Design review of a minibinder against a DUF86 domain-containing protein

Target, a DUF86 domain-containing protein: MPKNKRDYNLYIADIEECIKSIELYTKDLTFEKFKNNKMAIDAVVRNIEIIGEAANNIPKEIKVKHSEVPWNKIIGMRNKIIHEYFGVDIKIIWKTIQRRIPELKKLINKIKSYR

Starting binder: SEREDLRAFAERADERFDELAKRKGGRLSERDLRALEREARKELPRIVGPELEREILKLLARAFRYRAEYLPRVLRRQAQ

Co-folded model of the target and the binder:
């Protein structure tokens, strides 16, 4: 009997959707507008939590196959948001999001192209 | 340092969520989420003041609920 392994692609798609949502909610924002936009901050937090949970459910053998993706850092990114947000420097959170989200987008797109 | 303490706090809160979610089969009630919040409040580093404490716990409570809202999707996929 052939085994079905399509489930991990659904988690990859969730991560991609979360990336697109973060990009949409932060589109055209400066840092000053972001730090005062509770809805945008909440949307970023929500999608980062989902990214971490989805990544945590990708099978270990798939994560080893795509070892160029920093899976542990992606899963732990939600904890960074908490301590950086309340470490009184929301600018660092903003810069981290600006750097990390495009990097994750590139890596996720690479995984999809190997389908 | 203060940031290292908050990082360790966030990691422990994440671990406690995972442990409870495992015990509950991925279906967390509001009572379960409030229990996680109460435990987190006890473990928050004492160096934060009451205003910062309130904001950290509010963010964490929202984060717990976002994770719990996603878990039924995981369960449905695992059942396939």
């Amino acid at each position: 009997m052939p085994k079905n392994k399509r489930d991990y692609n659904l988690y990859i798609a969730d991560i991609e959707e979360c990336i697109k949502s973060i990009e949409l909610y932060t589109k055209d924002l400066t840092f000053e507008k972001f730090k005062n936009n509770k809805m945008a901050i909440d949307a970023v937090v929500r999608n980062i939590e989902i990214i971490g949970e989805a990544a945590n459910n990708i099978p270990k053998e798939i994560k080893v196959k795509h070892s160029e993706v920093p899976w542990n850092k992606i899963i732990g990114m939600r904890n960074k948001i908490i301590h950086e947000y309340f470490g009184v420097d929301i600018k660092i959170i903003w810069k981290t999001i600006q750097r990390r989200i495009p990097e994750l987008k590139k890596l996720i797109n690479k995984i999809k192209s190997y389908r | 340092s203060e940031r290292e303490d908050l990082r360790a706090f966030a990691e422990r809160a994440d671990e406690r969520f995972d442990e409870l979610a495992k015990r509950k089969g991925g279906r967390l009630s509001e009572r379960d989420l409030r229990a996680l919040e109460r435990e987190a409040r006890k473990e928050l580093p004492r160096i934060v003041g009451p205003e910062l404490e309130r904001e950290i716990l509010k963010l964490l409570a929202r984060a717990f609920r976002y994770r719990a809202e996603y878990l039924p999707r995981v369960l449905r996929r695992q059942a396939q």

All structures here are computed, and every effect on binding is a prediction drawn from them, not a measurement.

The first variant carries L71G, in helix 3 of the binder, where Leu71 rests against the target's Glu53. It scores far below the starting design, which remains the current lead. The model cannot place the variant on the target with confidence. Glycine removes the side chain and tends to loosen helices, and either effect could be responsible.

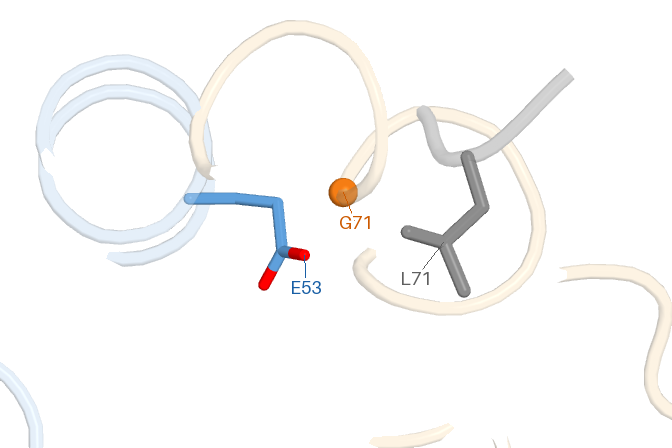
L71G beside target Glu53, laid onto the earlier design's pose, with the old side chain gray, the new residue orange and the target's residues blue. Each close-up shows one of several predicted models, with close polar atoms joined by dashes; the text goes by what most predictions agree on, which may be fewer bonds.

Y70F removes the hydroxyl from Tyr70, a helix 3 residue that hydrogen-bonds to the target's Asp14 and also lies against its Ile50, Glu53 and Ala54. This variant is predicted to bind much more weakly and is dropped. No reliable pose emerges. Since phenylalanine keeps the ring, the missing hydrogen bond is the likely cause.

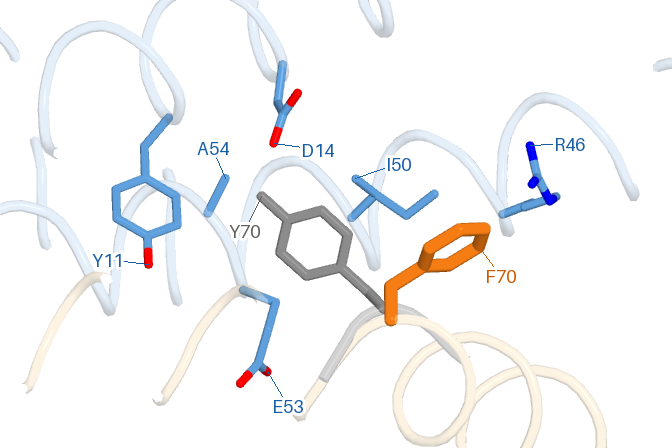
Y70F, laid onto the earlier design's pose, with target Tyr11, Asp14, Arg46, Ile50, Glu53 and Ala54.

Earlier in the same helix, R62Y replaces an arginine that forms a salt bridge with the target's Asp42. The variant underperforms the current lead in silico and is set aside. Its placement is uncertain, but a neutral ring cannot pair with the aspartate's charge, which probably accounts for the loss.

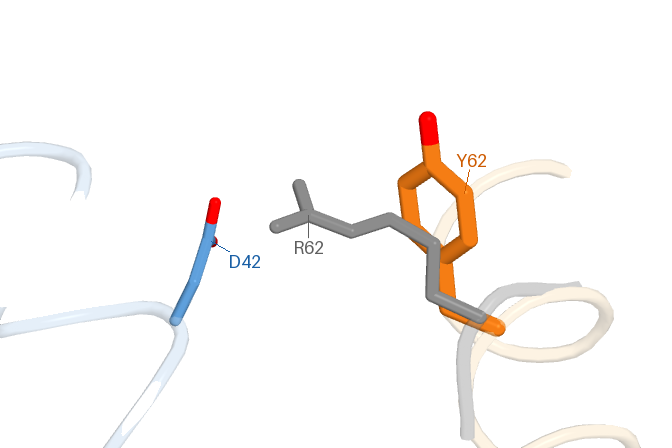
R62Y with target Asp42.

L71R puts a positive charge in place of the binder leucine that touches the target's Glu53. The mutation is predicted to impair binding severely, so leucine stays. A salt bridge might have been expected, yet the model finds no convincing complex. Taken with the glycine result, this suggests that the position prefers hydrophobic bulk.

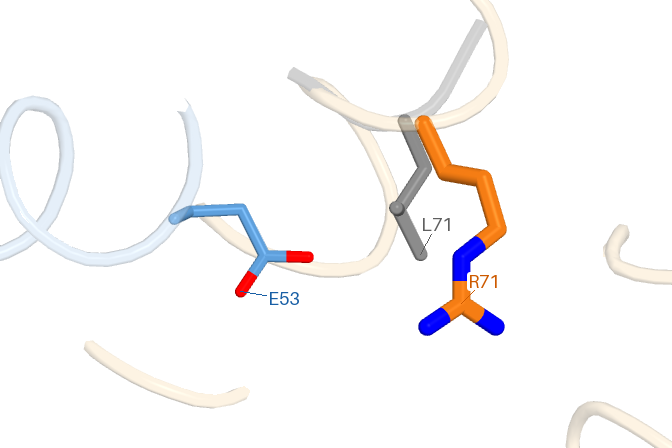
L71R with target Glu53.

Y66K changes Tyr66, in the middle of helix 3, which hydrogen-bonds to the target's Asp42 and leans on both that residue and Arg46. By the model, the variant is far less likely to bind, and it is not kept. Its pose is too uncertain to read contacts from. Lysine gives up the ring's flat surface and may also be repelled by the target's arginine.

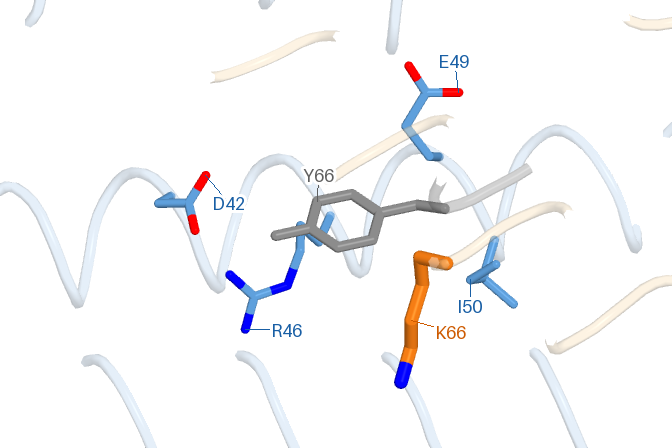
Y66K with target Asp42, Arg46, Glu49 and Ile50.

Y66W swaps the same tyrosine, with its hydrogen bond to the target's Asp42, for a larger aromatic residue. This variant is predicted to bind more tightly and becomes the current lead. Trp66 loses the hydrogen bond but lies against the target's Val45 and Arg46. The indole probably covers the valine and the arginine's aliphatic stem well enough to outweigh that loss.

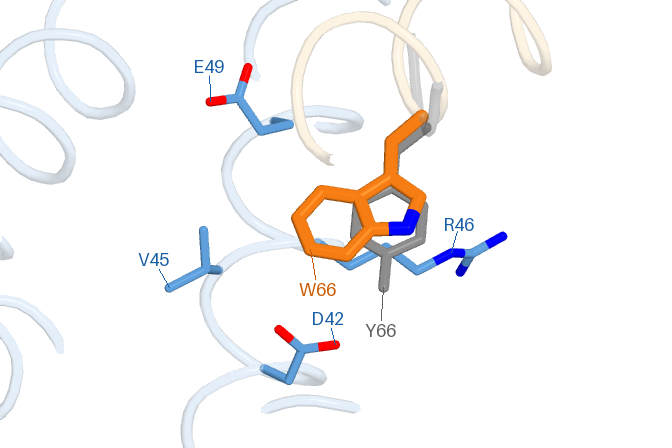
Y66W with target Asp42, Val45, Arg46 and Glu49.

Y70D places an acid at binder position 70, where the current lead's tyrosine hydrogen-bonds to the target's Asp14 and contacts its Tyr11, Ile50, Glu53 and Ala54. The variant scores far below the lead and is discarded. It has no dependable pose. Aspartate would leave the ring's space unfilled and bring a negative charge near two target acids, both plausible penalties.

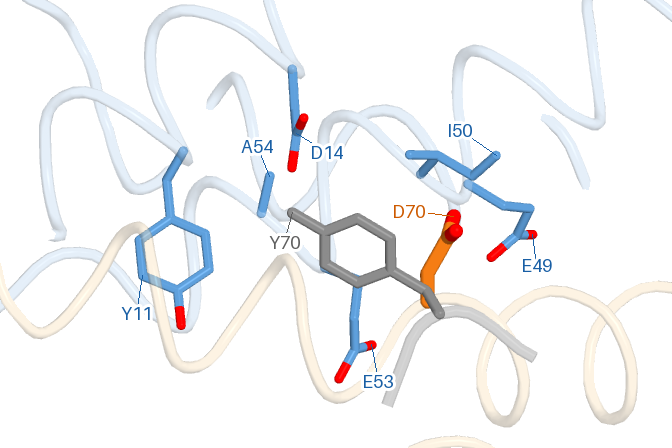
Y70D, laid onto the earlier design's pose, with target Tyr11, Asp14, Glu49, Ile50, Glu53 and Ala54.

Near the start of helix 3, L52R replaces a leucine that sits against the target's Phe86. The mutation is predicted to improve binding greatly and joins Y66W in the current lead. Arg52 itself only grazes the target's Phe86, Gly87 and Val88. Elsewhere, binder Ala10 and Leu60 gain contact with Phe86, and binder Asp18 no longer sits close to the like-charged target Glu53, although binder Asp14 and Ala63 lose some packing. The benefit may come from this resettling of the interface more than from the arginine's own contacts.

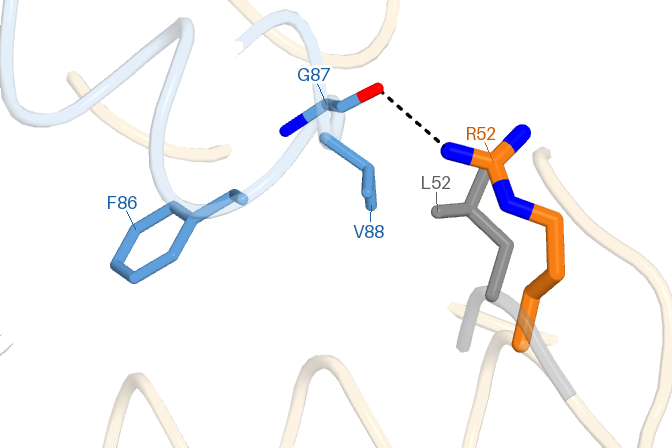
L52R with target Phe86, Gly87 and Val88.

Q78A shortens a glutamine near the binder's C-terminus that only brushes the target's Asn57. Predicted binding is about the same, and the lead keeps Gln78. Ala78 makes a backbone hydrogen bond to the target's Lys3, and binder Val74 picks up target Tyr11. The glutamine side chain appears dispensable.

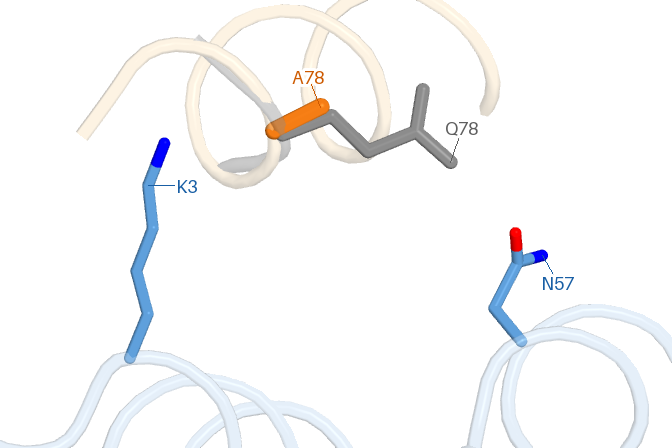
Q78A with target Lys3 and Asn57.

R67H alters a helix 3 arginine that lies along the target's Glu49, forms a salt bridge with its Glu53 and sits near its like-charged Arg78. The variant underperforms in silico by a wide margin, so Arg67 stays. His67 still touches Glu53 and hydrogen-bonds to it, but the salt bridge and the Glu49 contact are gone. A shorter, mostly neutral side chain seems a poor match for this pair of acids.

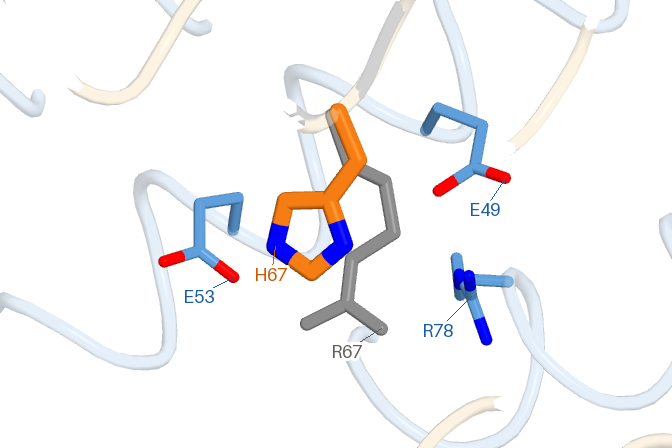
R67H with target Glu49, Glu53 and Arg78.

R76E reverses the charge of Arg76, a helix 3 residue with no consistent contact with the target. The variant scores level with the current lead and is not carried forward. Glu76 finds no lasting partner either, which suggests that charge matters little at this position.

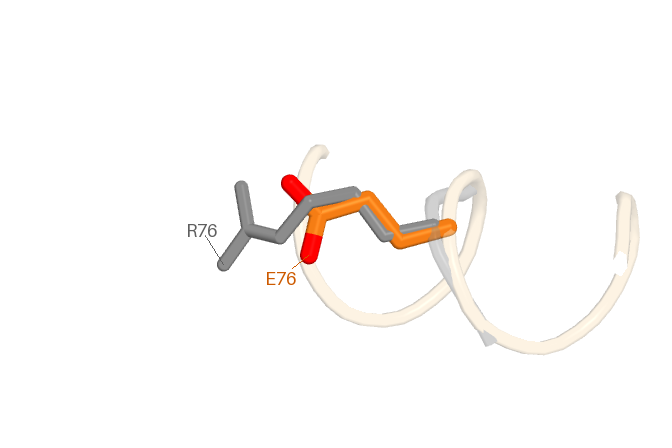
R76E, with no target residue close enough to draw.

In helix 1, L6V trims a leucine that, in the current lead, only skims the target's His83 and Gly87. The model sees essentially no change in binding, and Leu6 is retained. Val6 meets the target's Phe86, and binder Arg52 gains a hydrogen bond to that residue's backbone. These added contacts bring no evident advantage.

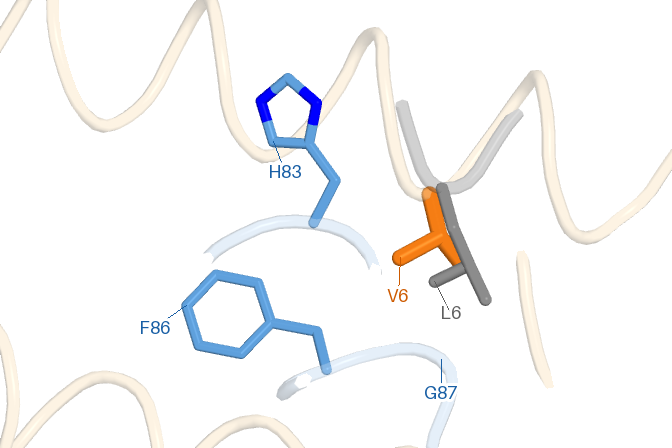
L6V with target His83, Phe86 and Gly87.

W66L puts an aliphatic side chain in place of the binder's Trp66, which by now spans the target's Asp42, Val45, Arg46 and Tyr85. The variant is predicted to bind far more weakly and is dropped. Leu66 reaches only target Arg46 and Glu49, while binder Arg3 loses its hold on target His83 and binder Arg62 its packing against Asp42. Hydrophobicity alone is apparently not enough here, and the site seems to need a broad aromatic face.

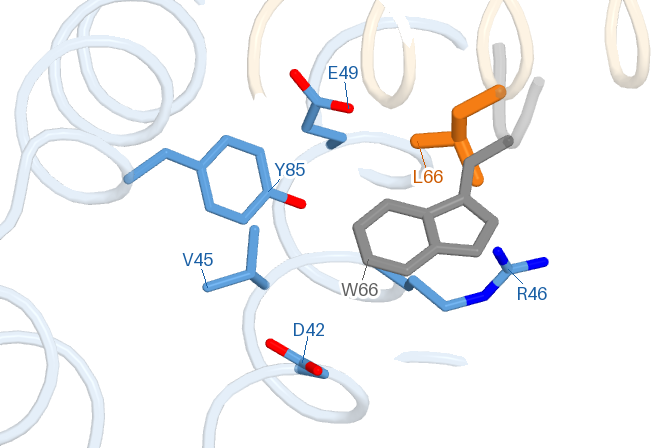
W66L with target Asp42, Val45, Arg46, Glu49 and Tyr85.

L71F enlarges the binder's Leu71, which makes only glancing contact with the target's Glu53 in the current lead. The two designs perform about equally in silico, so the lead is unchanged. Phe71 settles against Glu53, and binder Trp66 gains target Glu49, while binder Arg3 loses its packing with target His83. Tolerance of phenylalanine, but not of glycine or arginine, fits a preference for a sizeable nonpolar residue.

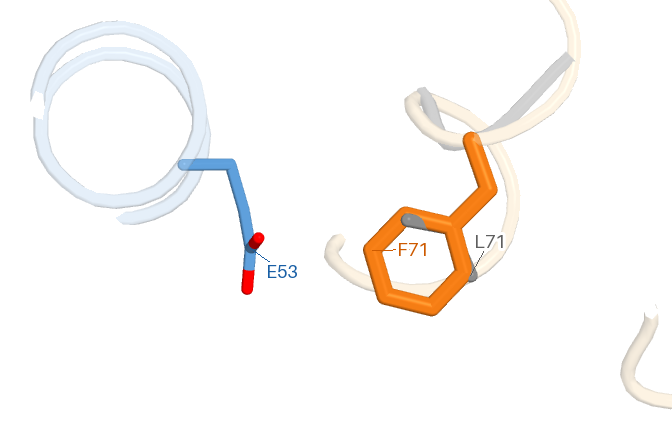
L71F with target Glu53.

A63Y introduces a large ring at Ala63, a helix 3 residue that scarcely reaches the target's Glu49. Predicted binding is largely unaffected, and the alanine stays. Tyr63 contacts the target's Glu49, Ile82 and Phe86 and hydrogen-bonds to its Arg78, and binder Arg67 gains a salt bridge with Glu49. However, binder Ile56 comes off Phe86, which may offset those gains.

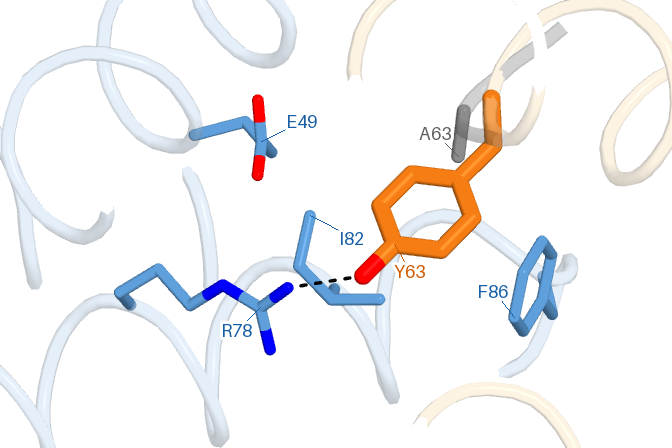
A63Y with target Glu49, Arg78, Ile82 and Phe86.

A63R puts a long, positive side chain in place of the same alanine beside the target's Glu49. This variant scores far below the current lead and is rejected. Arg63 forms a salt bridge with Glu49 and touches target Ile82, but it also lands near target Arg78. Because tyrosine fits here, charge repulsion is a likelier explanation than size alone.

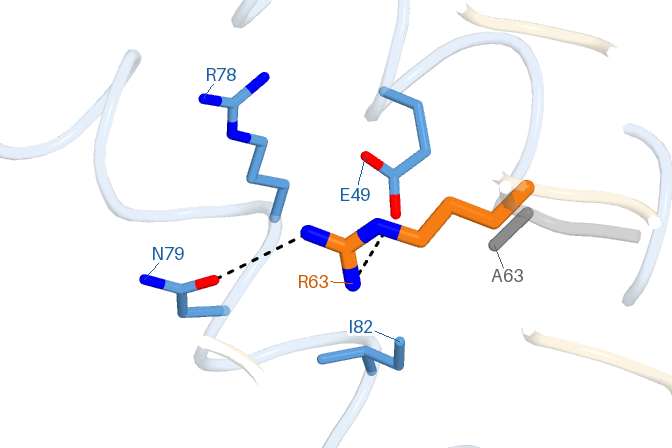
A63R with target Glu49, Arg78, Asn79 and Ile82.

P72Q replaces a proline within helix 3 that has no regular contact with the target. The variant outperforms the current lead in silico and takes its place. Gln72 does not engage the target either. Binder Val74 shifts from target Asn57 to Tyr11, binder Arg73 loses its salt bridge with target Asp14, and binder Arg62 loses packing with target Asp42. These contacts do not explain the gain. Proline interrupts a helix's backbone hydrogen bonding, so removing it may steady the stretch that carries Tyr70.

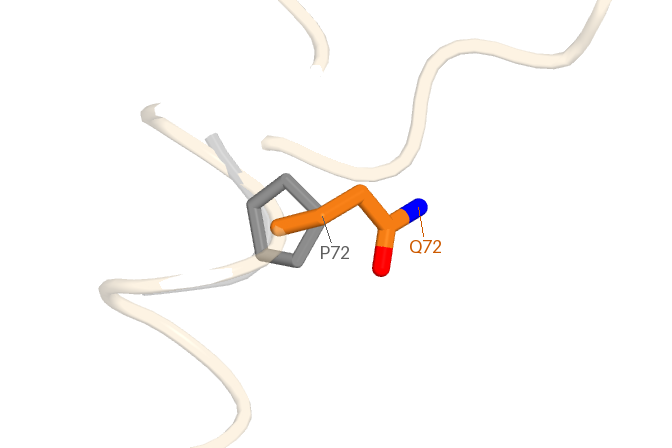
P72Q, with no target residue near enough to be shown.

R52D reverses the charge of the binder's Arg52, which lightly touches the target's Phe86, Gly87 and Val88. The mutation is predicted to impair binding and is not adopted. Asp52 has no stable contact with the target. Binder Ala10 moves from Phe86 to target Asn79 and Ile82, binder Leu60 also leaves Phe86, and binder Trp66 loses target Asp42. This partly undoes the rearrangement seen with L52R, suggesting that position 52 influences how the binder sits around Phe86.

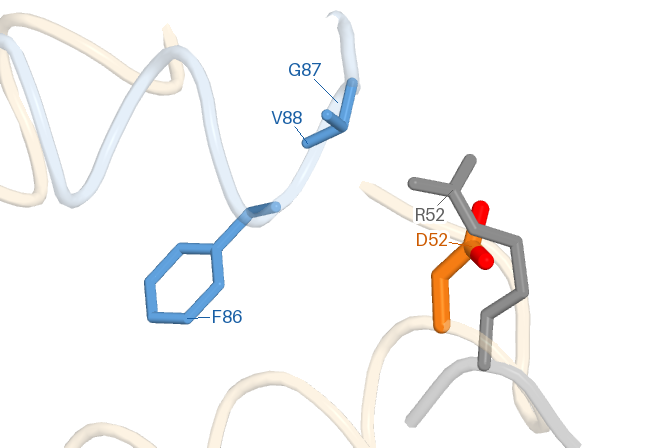
R52D with target Phe86, Gly87 and Val88.

W66Y restores the starting tyrosine where the binder's Trp66 covers the target's Asp42, Val45, Arg46 and Tyr85. By the model, this variant is less likely to bind, so tryptophan is kept. Tyr66 holds only the contact with Arg46, again suggesting that the larger ring's reach is what counts.

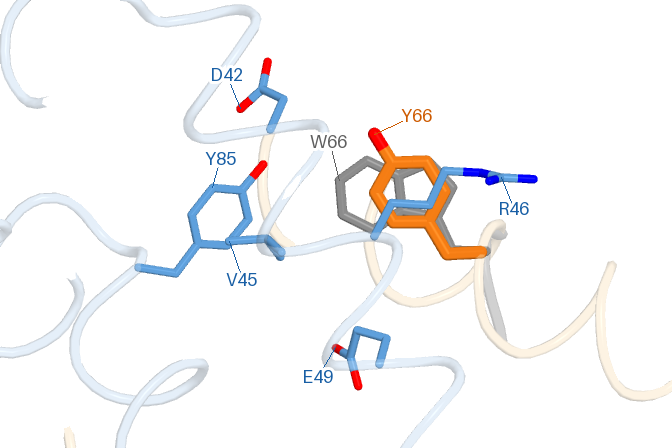
W66Y with target Asp42, Val45, Arg46, Glu49 and Tyr85.

The best design of the series is L52R+Y66W+P72Q. It is predicted to bind far more tightly than the start, and its interface is modeled with confidence.

Final binder: SEREDLRAFAERADERFDELAKRKGGRLSERDLRALEREARKELPRIVGPEREREILKLLARAFRWRAEYLQRVLRRQAQ

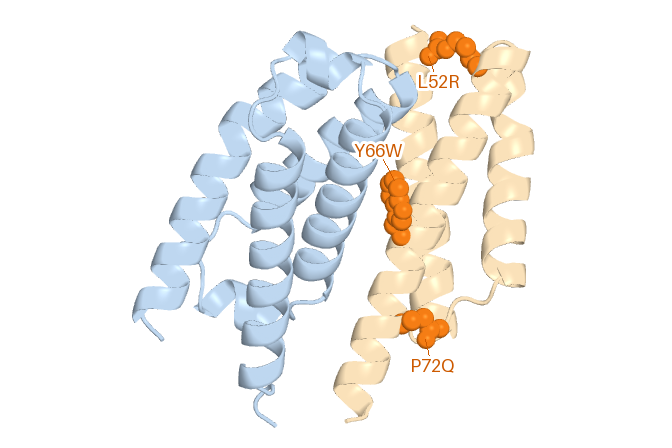
The whole final complex, with the target pale blue, the binder pale orange and the side chains changed by L52R+Y66W+P72Q as orange spheres.

For this target, the predictions favor an interface carried mainly by binder helix 3 and anchored by two aromatic residues. Position 66 does best with tryptophan, spread across the target's Asp42, Val45, Arg46 and Tyr85. Position 70 favors tyrosine, with its hydroxyl bonded to target Asp14. Arginine is preferred at binder positions 62 and 67, opposite target Asp42 and Glu53, and also at 52, where its effect seems indirect. Position 71 suits leucine or phenylalanine, and position 72 does better with glutamine than with proline.

In the final model, binder Ala10, Ile56, Leu59 and Leu60 form a nonpolar cluster around the target's Phe86. Binder Arg3, Asp14 and Arg77 form salt bridges with target Glu84, Arg78 and Asp14, respectively. No variant changes these binder positions, so their importance is inferred from the structure alone. Binder positions 6, 76 and 78 each accept the one substitution tried, and 63 accepts tyrosine, all without predicted benefit.

The predictions argue against nonaromatic residues at 66, loss of the hydroxyl or ring at 70, tyrosine at 62, histidine at 67, glycine at 71 and aspartate at 52. They also disfavor arginine at 63 or 71, even though each position lies beside a target glutamate.